User: The target is a DUF3489 domain-containing protein from Rhodobacterales.

Target sequence: MSKRKQTKIDKVQHLLRRPSGASLEALCKATGWQPHSVRAALSGLRKKGVTIERRTSDKPNGPSTYHLAAGTGEAS

Starting nanobody, numbered sequentially rather than by an antibody scheme: QVKLQESGGGLVQPGESLTLSCAVSVRISDLAAVGWYRQAPGKQREMVASILADGYLDYLDSVKGRFTVSRDNTKNTVKLQMNSLKPEDTAIYYCNAILLDDDDLYNYWGQGTQVTVSS

Folding the sequences together gives this model.
């Protein structure tokens, strides 16, 4: 039997682990979800103990990005 | 399985108020989000108001200031107070819950309750 394919939650967490993190728009594109669904997923991951930091952009008019804090995936 | 049951819909005149209620079969604190969507004839379903797990309240711009979403964790209910209703608010209103499992989001929907604002 083949291994289970990457889930949309896996894609979200993968993007959040990158040093650049992910904007809300990038998360929508990766999952096919509407913005509210992405926000619900982030809120739900936080509820499960995942530490997710929102960072404001250093660039003018740049979007906020979301990042996994170090060790969050290993704590659970 | 999350079960949702709406009540409180009806026919009202412009400027009047209605309160929608939704009974939720699981603890609301276990959900990633709970709230309300609506769908008018010939239009796509749209989020109206939602409460996220962290307590953030998310509103459709056109209802902000008129609608208030709230929850009662003791009664496991979610309410939508709709004030200053307009004919464009006419739609079927659906209670929605989002459960985050280990691998995906799962959406649950009620049967819907009709809200009609006469002209």

Advisor: The structures and binding effects discussed here are all predicted, not measured.

User: What happens on mutating the nanobody's serine 50 to aspartate, alanine 53 to valine and aspartate 104 to tyrosine?

Advisor: The combination is predicted to diminish binding greatly. Originally, Ser50 hydrogen-bonds to target His36, Ala53 rests against target Ser43 and Lys47, and Asp104 only grazes the surface. The variant cannot be placed reliably, so no single mutation takes the blame. The starting nanobody remains the working design.

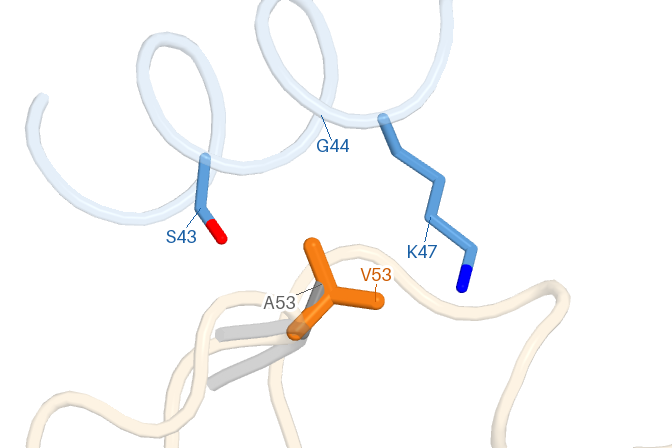
Alanine 53 to valine, with the old side chain gray, the new one orange and target Ser43, Gly44 and Lys47 blue. In every panel, a dashed line is a polar contact in that particular model; a bond that most other predictions lack is treated as absent in the text.

User: What about serine 29 to arginine, aspartate 104 to valine and leucine 105 to arginine?

Advisor: The modelled interface deteriorates sharply, leaving no dependable pose. The backbone of Ser29 normally hydrogen-bonds to target Lys47, while Leu105 nestles against target Trp33, Ser37 and Ala41. A charge may suit that largely nonpolar patch poorly, but its effect is not isolated.

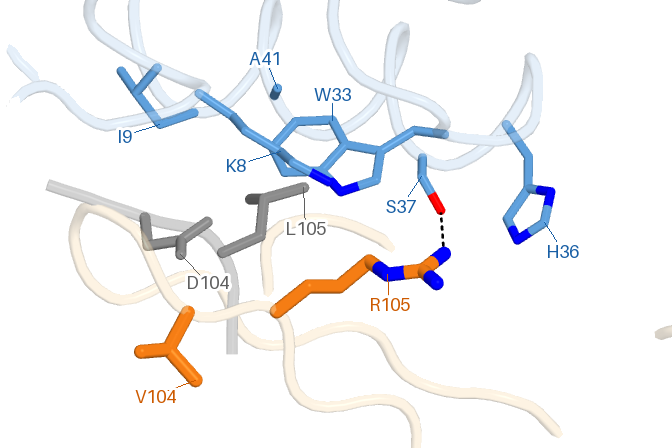
Leucine 105 to arginine and aspartate 104 to valine, near target Lys8, Trp33, Ser37 and Ala41.

User: And alanine 53 to valine alone?

Advisor: This is predicted to boost binding, and it enters the working design. Val53, in CDR2, still lies against target Ser43 and Lys47, and its extra methyl groups may fit them more snugly. That apparently outweighs two lost hydrogen bonds, a backbone one to target Ser43 and one from binder Asp58 to target His36. The earlier loss with valine therefore probably involves the accompanying mutations.

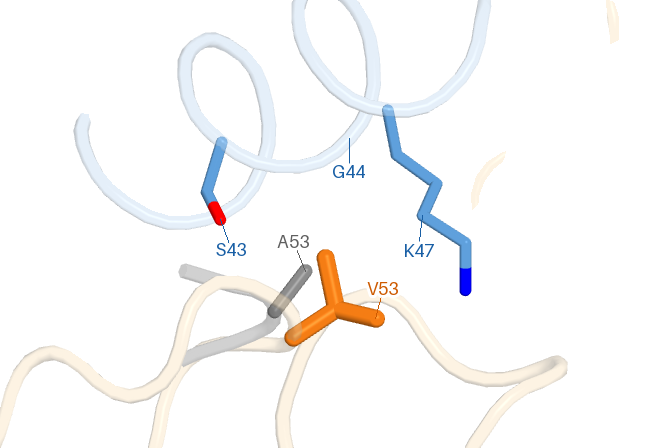
Alanine 53 to valine, beside target Ser43, Gly44 and Lys47.

User: How does leucine 52 to glutamine fare?

Advisor: Predicted binding diminishes steeply. Leu52 covers target Arg39, Ala40 and Ser43, whereas the glutamine variant finds no convincing placement. A polar amide is probably a poor substitute for hydrocarbon against this helix face.

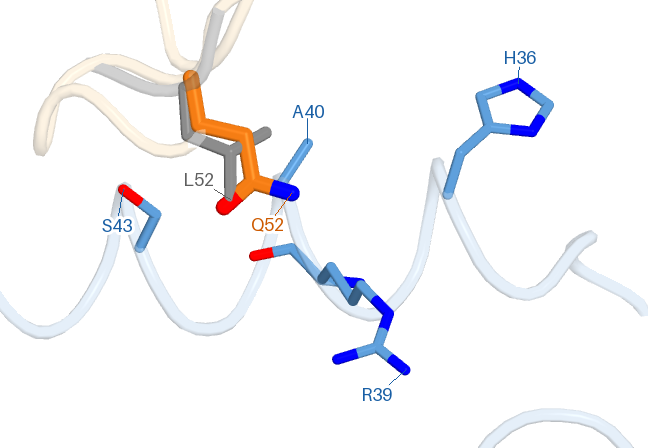
Leucine 52 to glutamine, facing target His36, Arg39, Ala40 and Ser43.

User: What does asparagine 107 to phenylalanine do?

Advisor: The modelled interface improves, so Phe107 is carried forward. Asn107, in CDR3, has no consistent contact with the target, and the new ring just reaches target Ser37. It may extend the interface or steady the loop, but so faint a contact does not fully explain the gain.

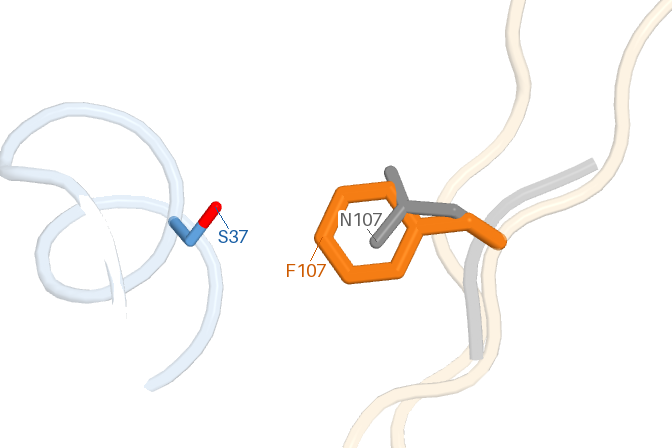
Asparagine 107 to phenylalanine, near target Ser37.

User: What about serine 50 to glycine, aspartate 102 to lysine and aspartate 103 to tyrosine?

Advisor: Together they are predicted to boost binding, and all three join the working design. Gly50 gives up serine's hydrogen bond to target His36, while binder Asp58 now settles against that histidine. Lys102 loses aspartate's salt bridge to target Lys48 and only brushes target Thr7 and Ile9. Tyr103 keeps the packing against target Thr7 and a backbone-to-backbone hydrogen bond with target Ile9, but loses the one with target Lys8. These contacts do not reveal which mutation helps.

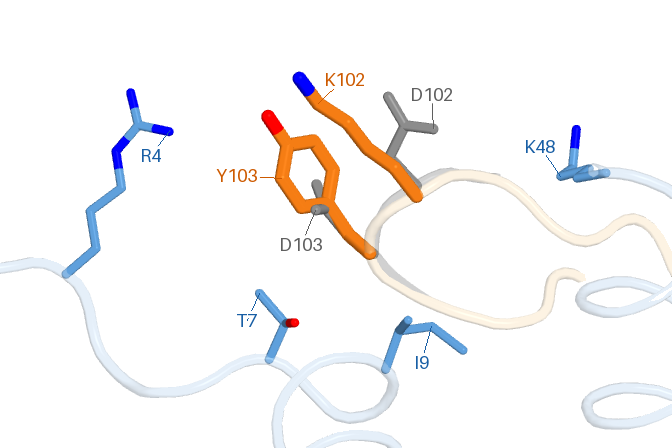
Aspartate 103 to tyrosine and aspartate 102 to lysine, with target Arg4, Thr7, Ile9 and Lys48.

User: And isoleucine 98 to valine?

Advisor: The modelled interface deteriorates markedly. Ile98 presses against target Ala40, which valine, one carbon smaller, scarcely reaches. The backbone bond between binder Tyr103 and target Ile9 also disappears, suggesting that Ile98 helps position the rest of CDR3.

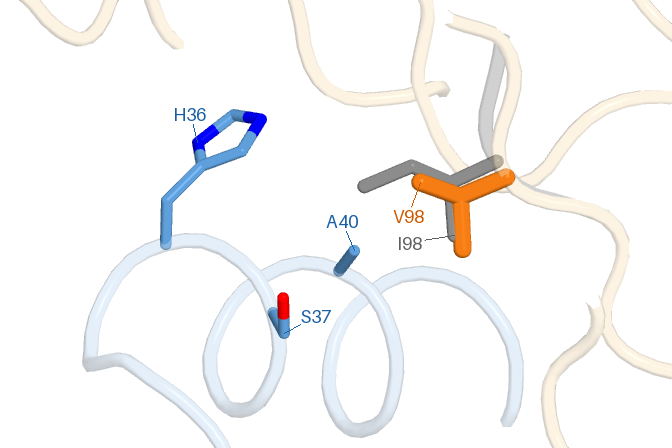
Isoleucine 98 to valine, beside target His36, Ser37 and Ala40.

User: What comes of glycine 50 to lysine?

Advisor: Binding is predicted to diminish greatly. Where glycine hardly meets target His36, Lys50 leans on it, as does binder Tyr37. However, binder Asp58 loses its hydrogen bond to that histidine, and binder Ile98 and Phe107 lose their packing on target Ala40 and Ser37, respectively. The long side chain may push the helix out of position.

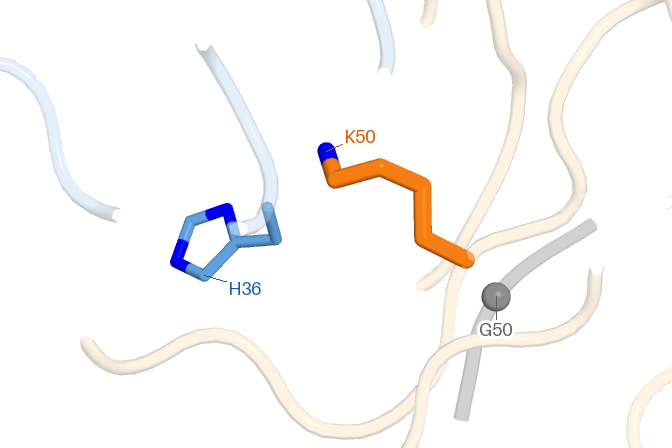
Glycine 50 to lysine, next to target His36.

User: How about alanine 33 to tyrosine, leucine 100 to valine and lysine 102 to histidine?

Advisor: The modelled interface deteriorates severely, and no trustworthy pose emerges. Binder Ala33 and Lys102 ordinarily make only glancing contacts, but Leu100 sits among target Ile9, Gly44, Leu45 and Lys48. Shortening that leucine or crowding binder position 33 could each contribute.

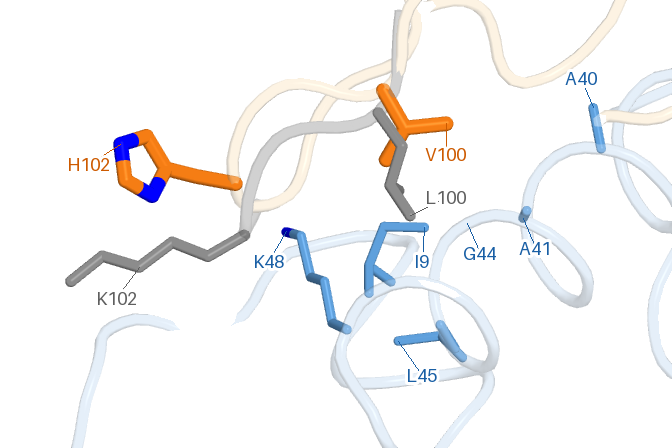
Leucine 100 to valine and lysine 102 to histidine, near target Ile9, Gly44, Leu45 and Lys48.

User: And glycine 50 to histidine, aspartate 104 to tryptophan and leucine 105 to threonine?

Advisor: This set is predicted to diminish binding substantially. In the working design, Gly50 skims target His36, Asp104 lies along target Lys8, and Leu105 covers target Trp33, Ser37 and Ala41. Added bulk or lost nonpolar packing might be responsible, but the variant's placement is too uncertain to tell.

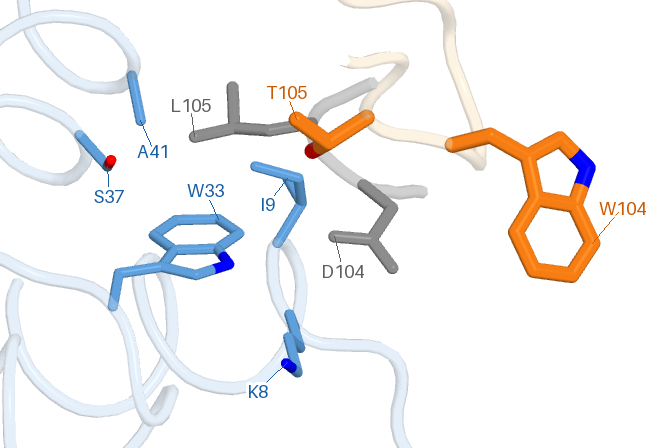
Aspartate 104 to tryptophan and leucine 105 to threonine, overlaid on the working design's pose near target Lys8, Trp33, Ser37 and Ala41.

User: What does tyrosine 103 to tryptophan do?

Advisor: It diminishes predicted binding. Tyrosine's packing on target Thr7 and backbone bond with target Ile9 both fade to light touches. The larger ring may keep the two backbones from lining up.

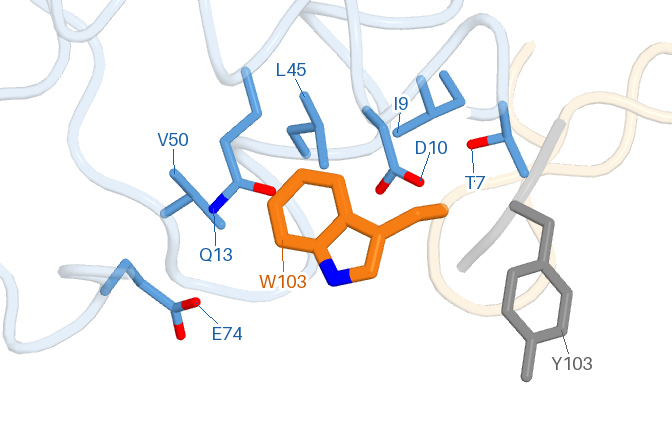
Tyrosine 103 to tryptophan, with target residues including Thr7, Ile9 and Asp10.

User: What about aspartate 58 to glutamine?

Advisor: The modelled interface deteriorates considerably. Gln58 preserves the packing and hydrogen bond with target His36, but the salt bridge to target Arg39 becomes an ordinary hydrogen bond. The negative charge therefore seems important.

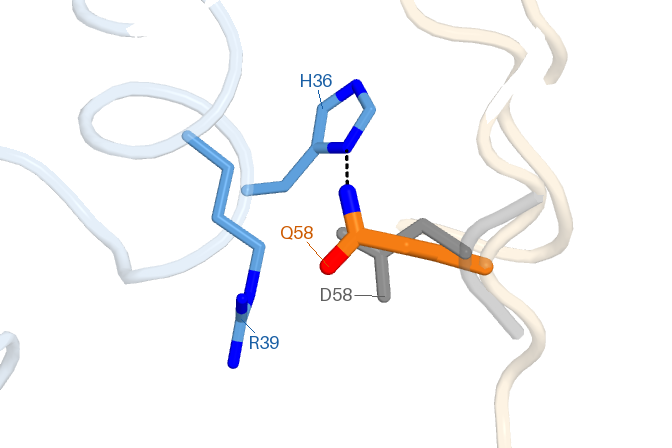
Aspartate 58 to glutamine, beside target His36 and Arg39.

User: How do alanine 33 to arginine, tyrosine 103 to glutamine and aspartate 104 to leucine fare together?

Advisor: They are predicted to diminish binding sharply. They replace a small residue near target His36 and Ala40, along with those resting on target Thr7 and Lys8. With no reliable model of the new contacts, the cause stays unresolved.

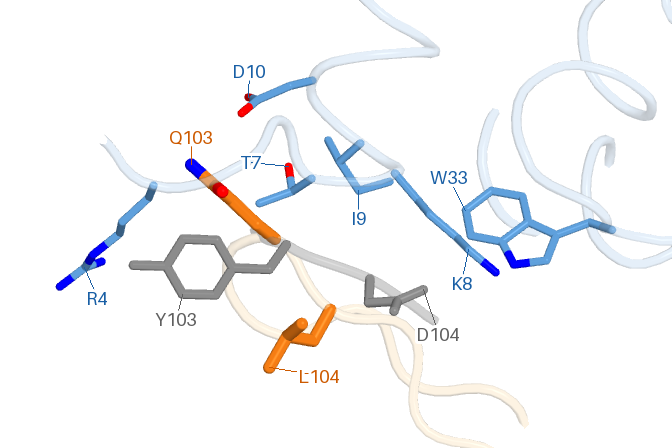
Tyrosine 103 to glutamine and aspartate 104 to leucine, superimposed on the working design's pose near target Thr7, Lys8 and Ile9.

User: And alanine 33 to isoleucine?

Advisor: The modelled interface deteriorates greatly, with no credible pose. Binder Ala33, in CDR1, only brushes target His36 and Ala40, yet there may be no room for anything larger. Crowding would also fit the variants carrying tyrosine or arginine here.

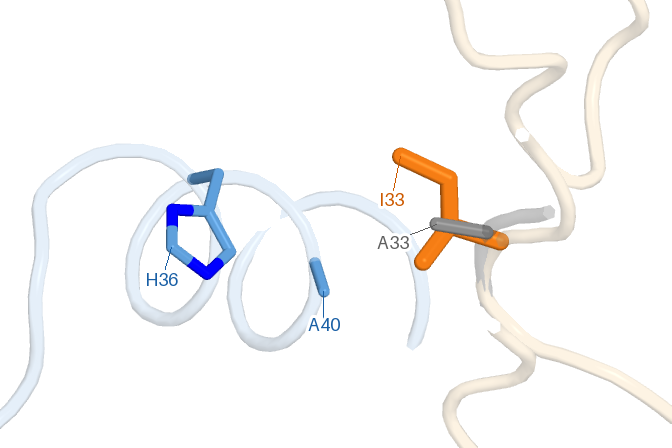
Alanine 33 to isoleucine, near target His36 and Ala40.

User: What happens with leucine 105 to tyrosine?

Advisor: Predicted binding diminishes by a wide margin. Tyr105 keeps leucine's contacts with target Trp33, Ser37 and Ala41, reaches target Ile9 and hydrogen-bonds to the backbone of target Ser37. Meanwhile, binder Ile98 loses its packing on target Ala40, and binder Tyr103 loses its hold on target Thr7 and Ile9. The ring seems to gain contacts at its neighbors' expense.

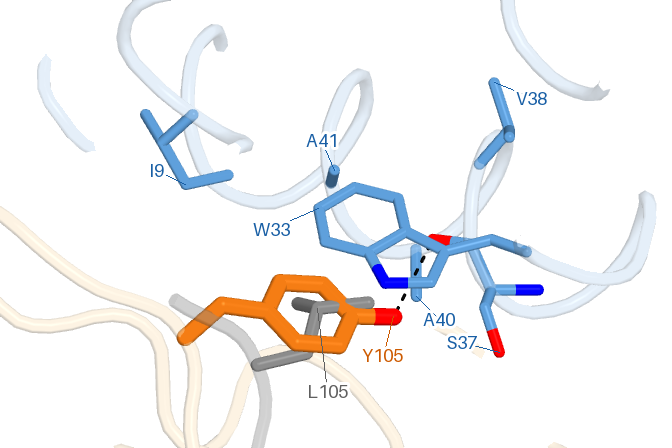
Leucine 105 to tyrosine, among target Ile9, Trp33, Ser37 and Ala41.

User: How about aspartate 58 to glutamate?

Advisor: The modelled interface deteriorates. Glu58 retains the contacts with target His36 and the salt bridge to target Arg39. Elsewhere, binder Tyr103 picks up target Arg4, while binder Asp104 slips off target Lys8. The local contacts do not explain the loss, though the extra length may shift the nanobody.

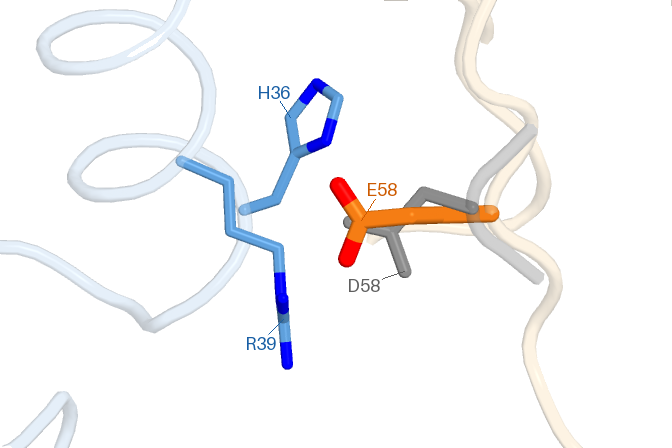
Aspartate 58 to glutamate, beside target His36 and Arg39.

User: And leucine 52 to alanine?

Advisor: That is predicted to diminish binding greatly. Leucine's spread across target Arg39, Ala40 and Ser43 shrinks to a faint touch on the serine. Binder Asp54 gains packing there, apparently too little to compensate.

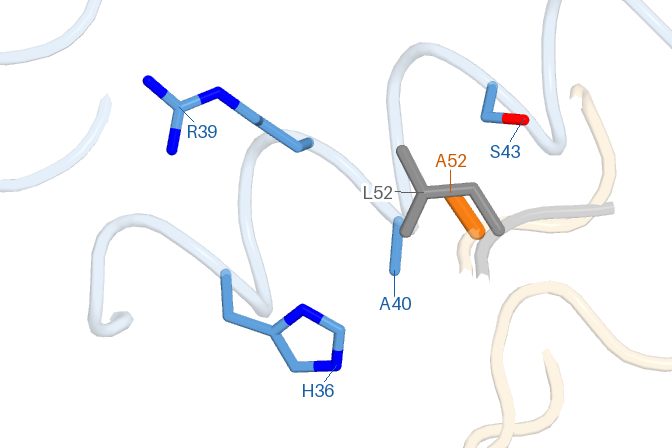
Leucine 52 to alanine, facing target His36, Arg39, Ala40 and Ser43.

User: What about leucine 52 to phenylalanine?

Advisor: Predicted binding diminishes, though less than with alanine or glutamine. Phe52 keeps leucine's partners and adds target His36, so lost contacts are not the explanation. The site appears to favor leucine's shape as well as its nonpolar character.

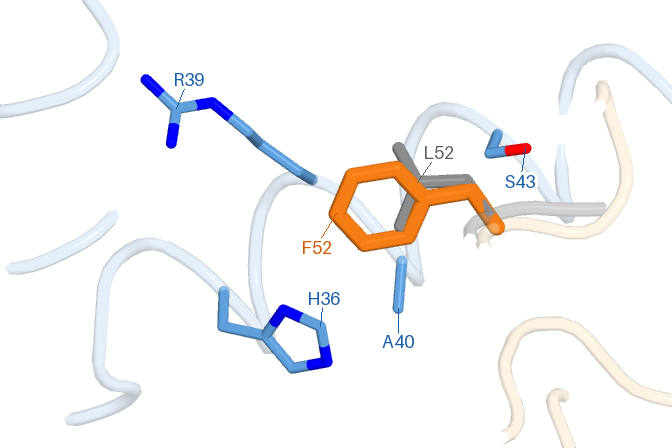
Leucine 52 to phenylalanine, with target His36, Arg39, Ala40 and Ser43.

User: What does serine 29 to glutamine do?

Advisor: Predicted binding is essentially unchanged. Ser29 only grazes target Lys47 in the working design, and glutamine does the same, consistent with a peripheral position. Serine stays.

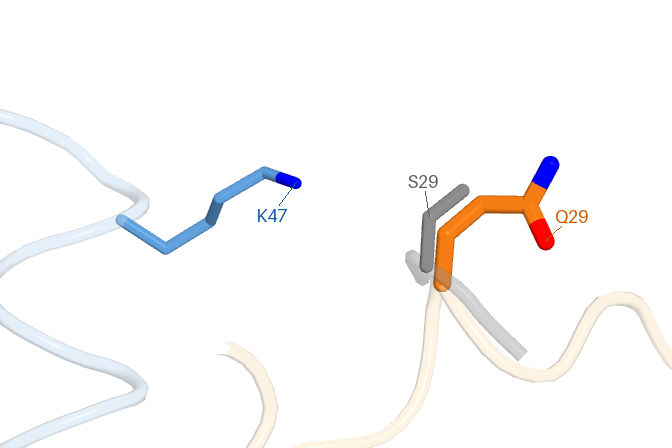
Serine 29 to glutamine, near target Lys47.

User: Which design comes out best overall?

Advisor: It is the working design carrying serine 50 to glycine, alanine 53 to valine, aspartate 102 to lysine, aspartate 103 to tyrosine and asparagine 107 to phenylalanine. Together these are predicted to boost binding greatly over the starting nanobody.

Final sequence: QVKLQESGGGLVQPGESLTLSCAVSVRISDLAAVGWYRQAPGKQREMVAGILVDGYLDYLDSVKGRFTVSRDNTKNTVKLQMNSLKPEDTAIYYCNAILLDKYDLYFYWGQGTQVTVSS

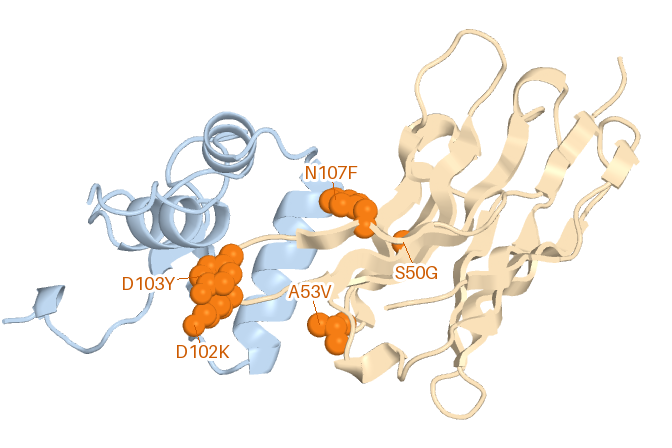
The final complex, with the target pale blue, the binder pale orange and side chains that differ from the start as orange spheres.

User: What does this target want from a binder?

Advisor: The predictions favor closely fitted nonpolar side chains along the target's helical surface from His36 to Lys48. Binder Leu52 and Ile98 meet around target Ala40, Val53 covers target Ser43 and Lys47, Leu100 reaches target Ile9 and Leu45, and Leu105 and Phe107 share target Ser37.

They also favor a short, negatively charged side chain at binder position 58, facing target His36 and Arg39, and a CDR3 shape that lets the backbone of Tyr103 pair with that of target Ile9. Binder positions 33 and 50 appear best kept small.

The models argue against trimming binder Leu52 or Ile98, making position 52 polar, neutralizing or lengthening Asp58, and putting bulkier rings at 52, 103 or 105. They seem to reward fit over added contact, since a side chain that touches more of the target can still weaken the predicted interface as a whole.